Minibinder design against the gas vesicle protein GvpL/GvpF

The target is the gas vesicle synthesis protein GvpL/GvpF from Pseudonocardiaceae, or possibly one domain of it.

Target sequence: MTLQLYGVVRAGHPRASRTVGWEDLAMVVGEPEPDPAAHLAVVSALVEGGPVLPVRFGTVAEDEDAVRTEVLAPAADTYRADLDRLDGLAEVHVCLRFTEPGSAWRAVRSDVLLSRVAERARDSVALPAGVSADERWAFLVGLGDLLVVRDTVAGLARDDGVQADWLGPLPAYSFLDRRTCSRWSW

The starting binder is a 64-residue minibinder with a helix and three strands.

Starting sequence: DKKYYIQYFYFKYENVTKKEFKKLINALEILFGNEDGVSYEIIFKYNEKTGKIDFEFFVKYKYR

In silico complex, binder last:
């Protein structure tokens, strides 16, 4: 029976409804899911219950034995280290749209605006621009800081020719080791 | 040189509201909007009469 793979968690994760276990690790699984928004909702719901290593959308396993033997067991130590690193943390995105174009002005404004969020973050990375955002940034922040970060983003001056928006909490897609099995789905 | 693999995704959505469009685009860009190894293209059409959107989202996912 084909399984959708959502993410790797510690066994006993309080928000994981269906899992395939290996020692102290578990893969959150379900029936195949064609809707990317539904997939993201499942993984994002795990974030506040404990660390999760998200799996690339579209990753399936043939059965539970394949999950254990081909995914969990071969990289178990890497998963444990990554789960420890992400414990108590979440990814958030800050998206900026500038109402007055100008490369030098935009660079100065973005540095000023984003520095307030970065002061709260453990890590940050620039993301490619989006459909409705001139700049997108991912920040790795403590779960206890989510409201402060939201308030900070909401307090960015709209009168300065910029709109700022916030998305989160998200699983840490942007802060995975590129060699780990969180990228196994690759 | 190293070998690489390419995976393609295609999503087509018709007659979605602006709210639904934003939700779907956000999800797609979160899932596929990483800096390395992924490129994507969106084609959309806004129907001024109904206020609805049709769009297609194409993903080319390159990995080793």
């Amino acid at each position: 029976m084909t399984l959708q793979l959502y993410g790797v968690v510690r066994a006993g994760h309080p928000r994981a409804s269906r899992t395939v276990g290996w020692e102290d690790l578990a893969m959150v699984v379900g029936e195949p899911e064609p809707d990317p928004a539904a997939h993201l909702a499942v993984v994002s719901a795990l974030v506040e219950g404990g660390p999760v290593l998200p799996v690339r959308f579209g990753t399936v396993a043939e059965d539970e034995d394949a999950v254990r033997t081909e995914v969990l067991a071969p990289a178990a130590d890497t998963y444990r280290a990554d789960l420890d690193r992400l414990d108590g943390l979440a990814e958030v995105h800050v998206c900026l749209r500038f109402t007055e174009p100008g490369s030098a002005w935009r660079a100065v404004r973005s540095d000023v605006l984003l520095s307030r969020v970065a002061e709260r973050a453990r890590d940050s990375v620039a993301l490619p621009a989006g459909v409705s955002a001139d700049e997108r940034w991912a920040f790795l922040v403590g779960l206890g800081d989510l409201l402060v970060v939201r308030d900070t983003v909401a307090g960015l001056a709209r009168d300065d020719g910029v709109q700022a928006d916030w998305l989160g909490p998200l699983p840490a897609y942007s802060f995975l080791d590129r060699r780990t099995c969180s990228r196994w789905s690759w | 040189d190293k070998k690489y693999y390419i995976q393609y995704f295609y999503f087509k959505y018709e007659n979605v509201t602006k709210k639904e469009f934003k939700k779907l685009i956000n999800a797609l860009e979160i899932l596929f909007g990483n800096e390395d190894g992924v490129s994507y293209e969106i084609i959309f059409k806004y129907n001024e009469k109904t206020g609805k959107i049709d769009f297609e989202f194409f993903v080319k996912y390159k990995y080793r």

The site on the target includes a largely hydrophobic surface formed by Pro36, Ala37, Leu40, Phe57, Leu167, Leu170 and Tyr173. Around it lie a loop running from Pro128 to Ser132 and the charged residues Arg56, Arg136, Asp165 and Arg178. All structures and binding outcomes here are computed predictions, and none comes from an experiment. Each design is made from, and compared with, the working design, meaning the best one so far.

1. Y13F with L31E is predicted to bind far more weakly, so the starting binder remains the working design. In the binder's helix, Leu31 rests against target Pro36, Leu40, Phe57 and Tyr173. Glu31 gives up Pro36 and Leu40 and hydrogen bonds to Tyr173 and the Phe57 backbone. Phe13, on the first strand, meets target Pro36 more fully than tyrosine does, but the binder shifts and its Phe9 loses target Phe57 and Gly58. Burying a carboxylate among hydrophobic groups is a likely cost, although the two replacements are not separated.

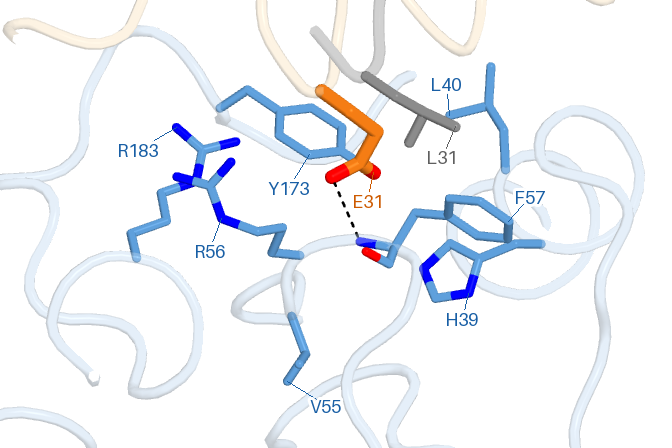
L31E is shown with the old side chain in gray, the new one in orange, and target residues including Leu40, Phe57 and Tyr173 in blue. These views use one predicted model apiece and draw its polar contacts as dashes; the text counts only contacts that most of the models share.

2. With N15G and Y61R, predicted binding is improved, and both enter the working design. On the binder's third strand, Tyr61 lies against target Arg56 and Trp186. Arg61 stays beside Arg56 despite their like charges and adds a hydrogen bond to the target's Phe57 backbone. Binder Gln7 loses its bond to Arg56, while binder Glu35 gains a salt bridge there that may offset the repulsion. Position 15 has no lasting target contact either way, though an indirect effect remains possible.

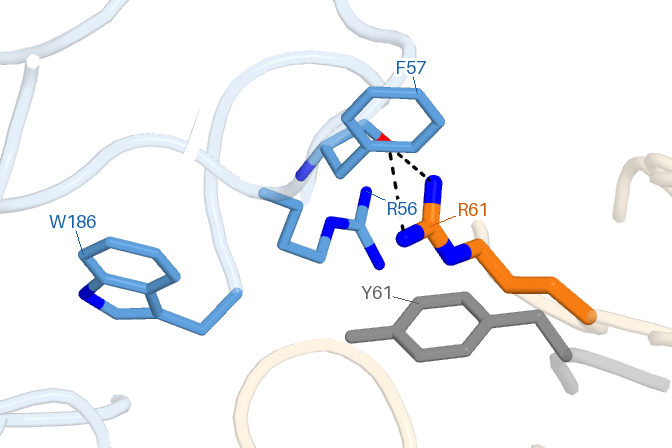
Y61R is shown with target Arg56, Phe57 and Trp186.

3. N34G and I42L leave predicted binding essentially unchanged and are not kept. In the binder's loop, Asn34 touches target Leu127 and hydrogen bonds to Ser174, whereas glycine only grazes Leu127 and Pro128. On the second strand, Leu42 meets target Val131 as isoleucine does. Binder Glu29 gains hydrogen bonds to target Ser132 and Arg136 while binder Ile25 loses Val131, so gains and losses may cancel.

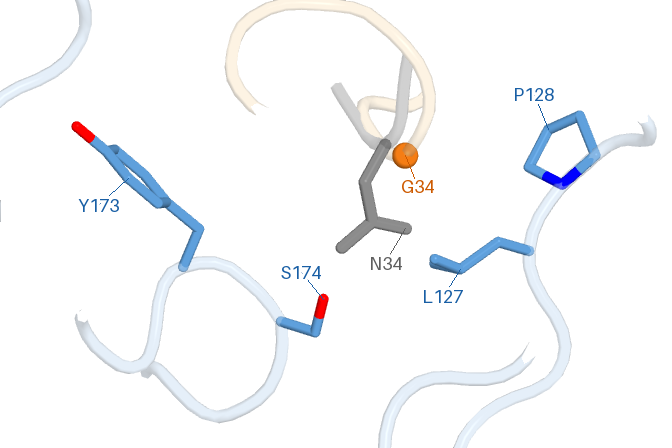
N34G is shown with target Leu127, Pro128, Tyr173 and Ser174.

4. Y5H is expected to make little difference, and the working design keeps tyrosine. Neither ring at this first-strand position is in steady contact with the target, which probably explains the tolerance.

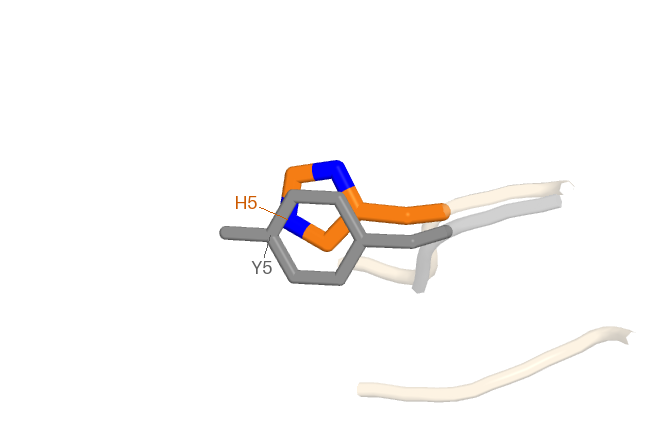
Y5H is shown with no target residue near enough to draw.

5. The pair L24F and E35D is expected to hurt and is dropped. In the binder's helix, Phe24 leans on target Ala37, which leucine only brushes. In the loop, the shorter Asp35 preserves the salt bridge to target Arg56. The binder moves, however, gaining contacts with target Glu62 and Glu70 while its Asn26 leaves target Leu167 and its Arg61 leaves Arg56. Either the added bulk or the shorter reach could drive that movement.

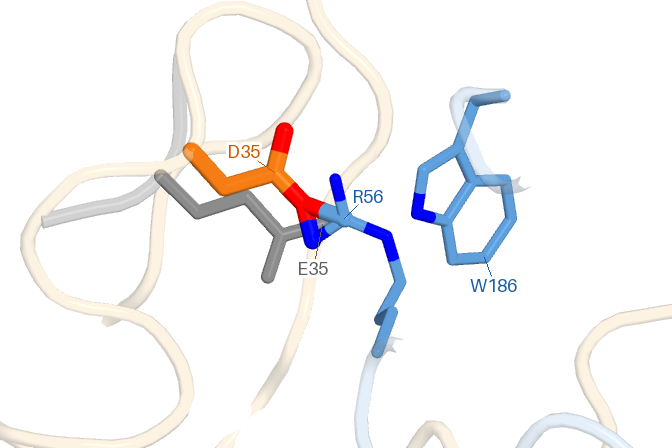
E35D is shown with target Arg56 and Trp186.

6. Predicted binding is about the same with R64L, which is not adopted. The binder's terminal Arg64 makes a backbone hydrogen bond with the backbone of target Ser182, and Leu64 has no persistent contact. A bond at a chain end, where fraying is common, may be worth little.

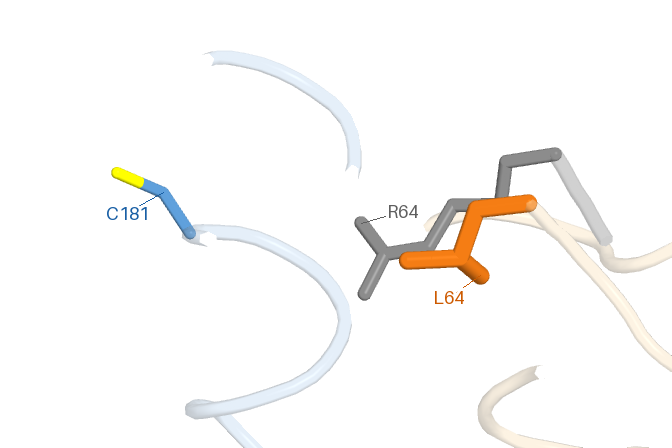
R64L is shown with target Cys181.

7. K22R together with L31V has no clear effect on predicted binding, and the working design stands. Both lie in the binder's helix. Arg22 loses the salt bridge that lysine makes with target Asp165 and only skims Ser132. Val31 keeps target Pro36, Leu40 and Phe57 but no longer reaches Tyr173. Set beside design 1, this suggests that position 31 accepts a smaller hydrophobic group more readily than a charge.

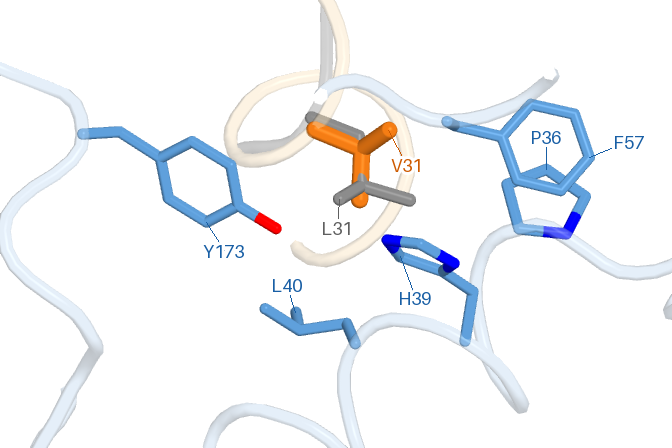
L31V is shown with target Pro36, His39, Leu40, Phe57 and Tyr173.

8. I42L alone leaves predicted binding unchanged, so isoleucine stays. Both isomers sit against target Val131, which appears indifferent to where the side chain branches. This also suggests that N34G is roughly neutral in design 3.

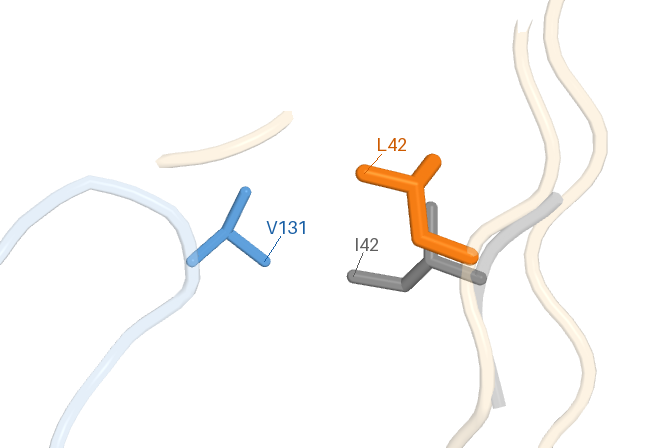
I42L is shown with target Val131.

9. A binder carrying N34G and D36P is predicted to bind more tightly and becomes the working design. Gly34 again gives up the hydrogen bond to target Ser174. The binder's new Pro36 rests on target Arg178, which aspartate hardly reaches. Nearby, binder Ile25 and Glu29 gain contacts with target Ser132, although binder Ile30 loses target Tyr173 and Leu31 loses target Phe57. Flexible glycine and rigid proline may together reshape the loop. The earlier neutrality of N34G points toward proline or the combination, but D36P is not tested alone.

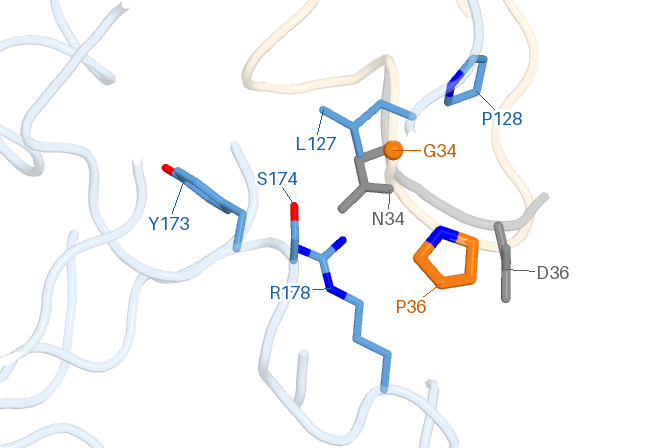
N34G and D36P are shown with target Leu127, Pro128, Tyr173, Ser174 and Arg178.

10. L24R and E35S reduce predicted binding, and neither is carried forward. Binder Arg24 forms a salt bridge with target Asp35, replacing leucine's faint contact with Ala37. Binder Ser35 loses the contact that glutamate makes with target Arg56, and binder Ile25 and Glu29 let go of target Ser132. Removing an acid near Arg56 may be costly, or the new salt bridge may draw the helix out of place.

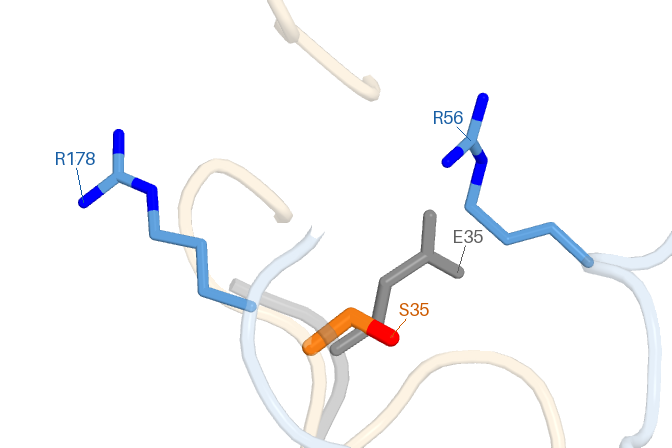
E35S is shown with target Arg56 and Arg178.

11. F11L with N26F is expected to hurt badly, and the working design is retained. On the first strand, Phe11 spans target Pro36 and Phe57, while leucine reaches only Phe57. In the helix, Asn26 lies against target Leu167, but phenylalanine meets Ser132 instead. The binder repositions, losing its salt bridge to target Asp165 and its proline's contact with Arg178. Reduced hydrophobic coverage at 11 and extra bulk at 26 are both plausible causes.

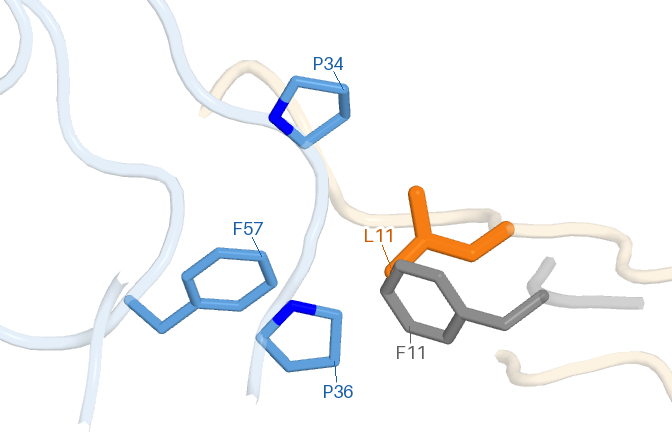
F11L is shown with target Pro34, Pro36 and Phe57.

12. With G33L, predicted binding is much as before, and glycine stays. Leucine at this binder loop position settles on target Pro128, which glycine scarcely contacts. Binder Ile30 and Leu31 regain target Tyr173 and Phe57, respectively, and binder Glu29 forms a salt bridge with target Arg136. Some contacts with target Ser132 and a backbone hydrogen bond to Arg136 disappear, so the exchange seems about even.

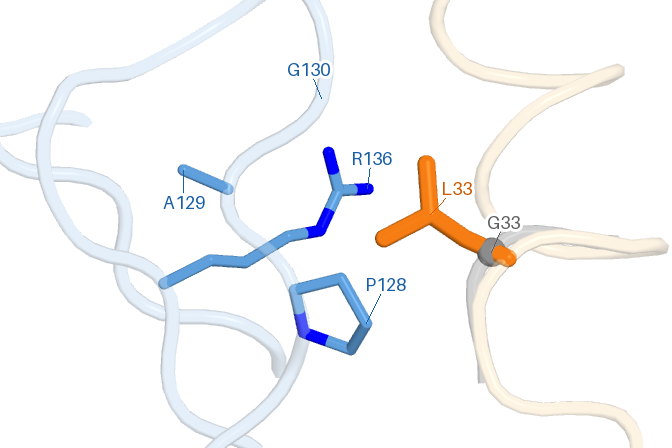
G33L is shown with target Pro128, Ala129, Gly130 and Arg136.

13. After Q7M and F32N, predicted binding is sharply reduced, and both are discarded. In the binder's helix, Phe32 lies against target Phe57, whereas asparagine finds no stable partner. On the first strand, Met7 turns a marginal contact with target Gly58 into a hydrogen bond between backbones and also touches Val60. The binder shifts, pulling its Phe9 off target Phe57 and Gly58 and its Phe11 off target Pro36. Disruption of the aromatic cluster around Phe57 is a likely explanation, though Met7 may contribute.

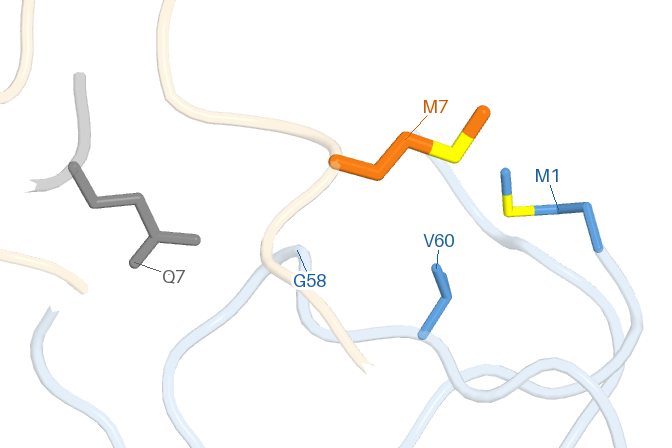
Q7M is shown with target Met1, Gly58 and Val60, with the old binder laid onto the new pose.

14. A27F plus E29Q is predicted to bind much more weakly and is set aside. In the working design's helix, Ala27 faces target Ala37, while Glu29 touches target Gly130 and hydrogen bonds to Val131, Ser132 and Arg136. The altered binder cannot be placed reliably on the target, so there are no new contacts to interpret. Phenylalanine may be too large, or neutral glutamine may serve the hydrogen bond network less well.

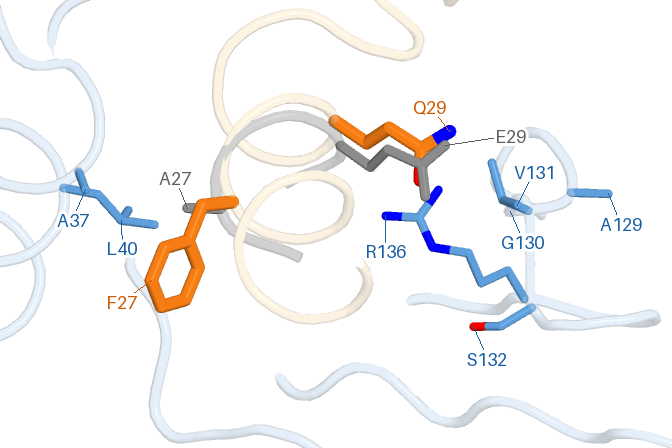
A27F and E29Q are shown with target Ala37, Leu40, Ala129 to Ser132, and Arg136.

15. A27V is expected to help and joins the working design. Where alanine touches only target Ala37, valine reaches target Pro36, Ala37 and Leu40. Binder Leu31 also recovers target Phe57, and binder Tyr63 moves from target Arg56 to Ser182. This single replacement accounts for the gain, probably because a small branched side chain fills spare hydrophobic space between the two helices.

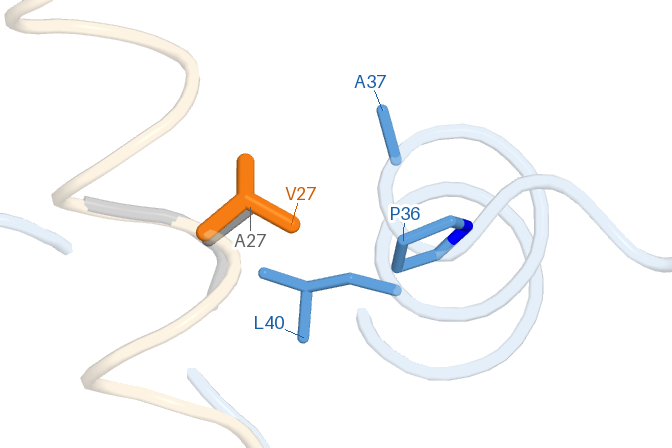
A27V is shown with target Pro36, Ala37 and Leu40.

16. F32Y greatly reduces predicted binding, so phenylalanine stays. Binder Tyr32 still touches target Phe57 and adds both a hydrogen bond to its backbone and a contact with Arg56. Yet the binder is displaced, and its Gln7, Phe9 and Ile25 lose their links to target Gly58, Phe57 and Ser132, respectively. Accommodating the hydroxyl seems to cost more across the interface than its hydrogen bond returns.

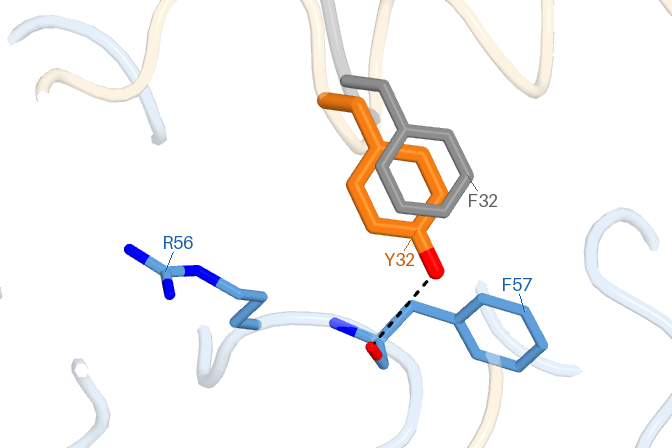
F32Y is shown with target Arg56 and Phe57.

The best overall is design 15, which carries N15G, A27V, N34G, D36P and Y61R. It is predicted to bind far more tightly than the starting binder, and its interface is modelled with confidence.

Final sequence: DKKYYIQYFYFKYEGVTKKEFKKLINVLEILFGGEPGVSYEIIFKYNEKTGKIDFEFFVKRKYR

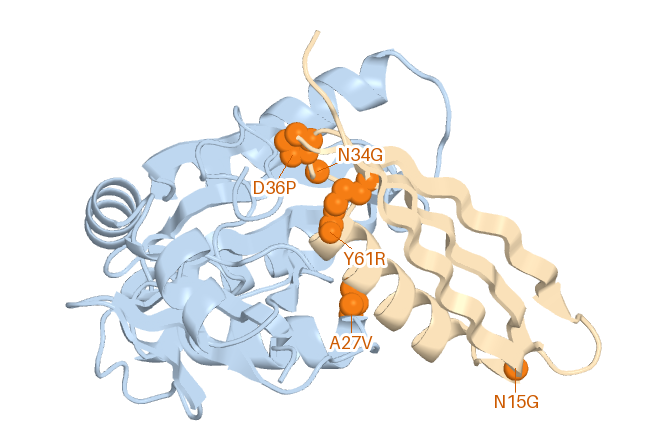
The final complex is shown with the target in pale blue, the binder in pale orange, and side chains that differ from the start as orange spheres.

The predictions favor a binder that covers target Pro36, Leu40 and Phe57 with closely fitting hydrophobic groups. On the binder, that means phenylalanines at 9, 11 and 32, valine at 27, and leucine or valine at 31, supported by the unvaried Leu28 and Ile30. Isoleucine and leucine at binder position 42 serve equally against target Val131.

Around this core, the favored design uses Glu29 to hydrogen bond to target Val131 and Ser132, Asn26 to meet target Leu167, Glu35 to pair with target Arg56, and Arg61 to reach the target's Phe57 backbone. Its loop combines Gly34 with Pro36. Evidence for these choices comes from paired replacements and is less direct.

The predictions argue against a hydroxyl on the ring at binder position 32. More tentatively, they disfavor a charge at 31, a small polar residue at 32, large rings at 26 or 27, and enlarging 24 while shortening 35. A new hydrogen bond or salt bridge is not expected to help if forming it unseats the rest of the interface.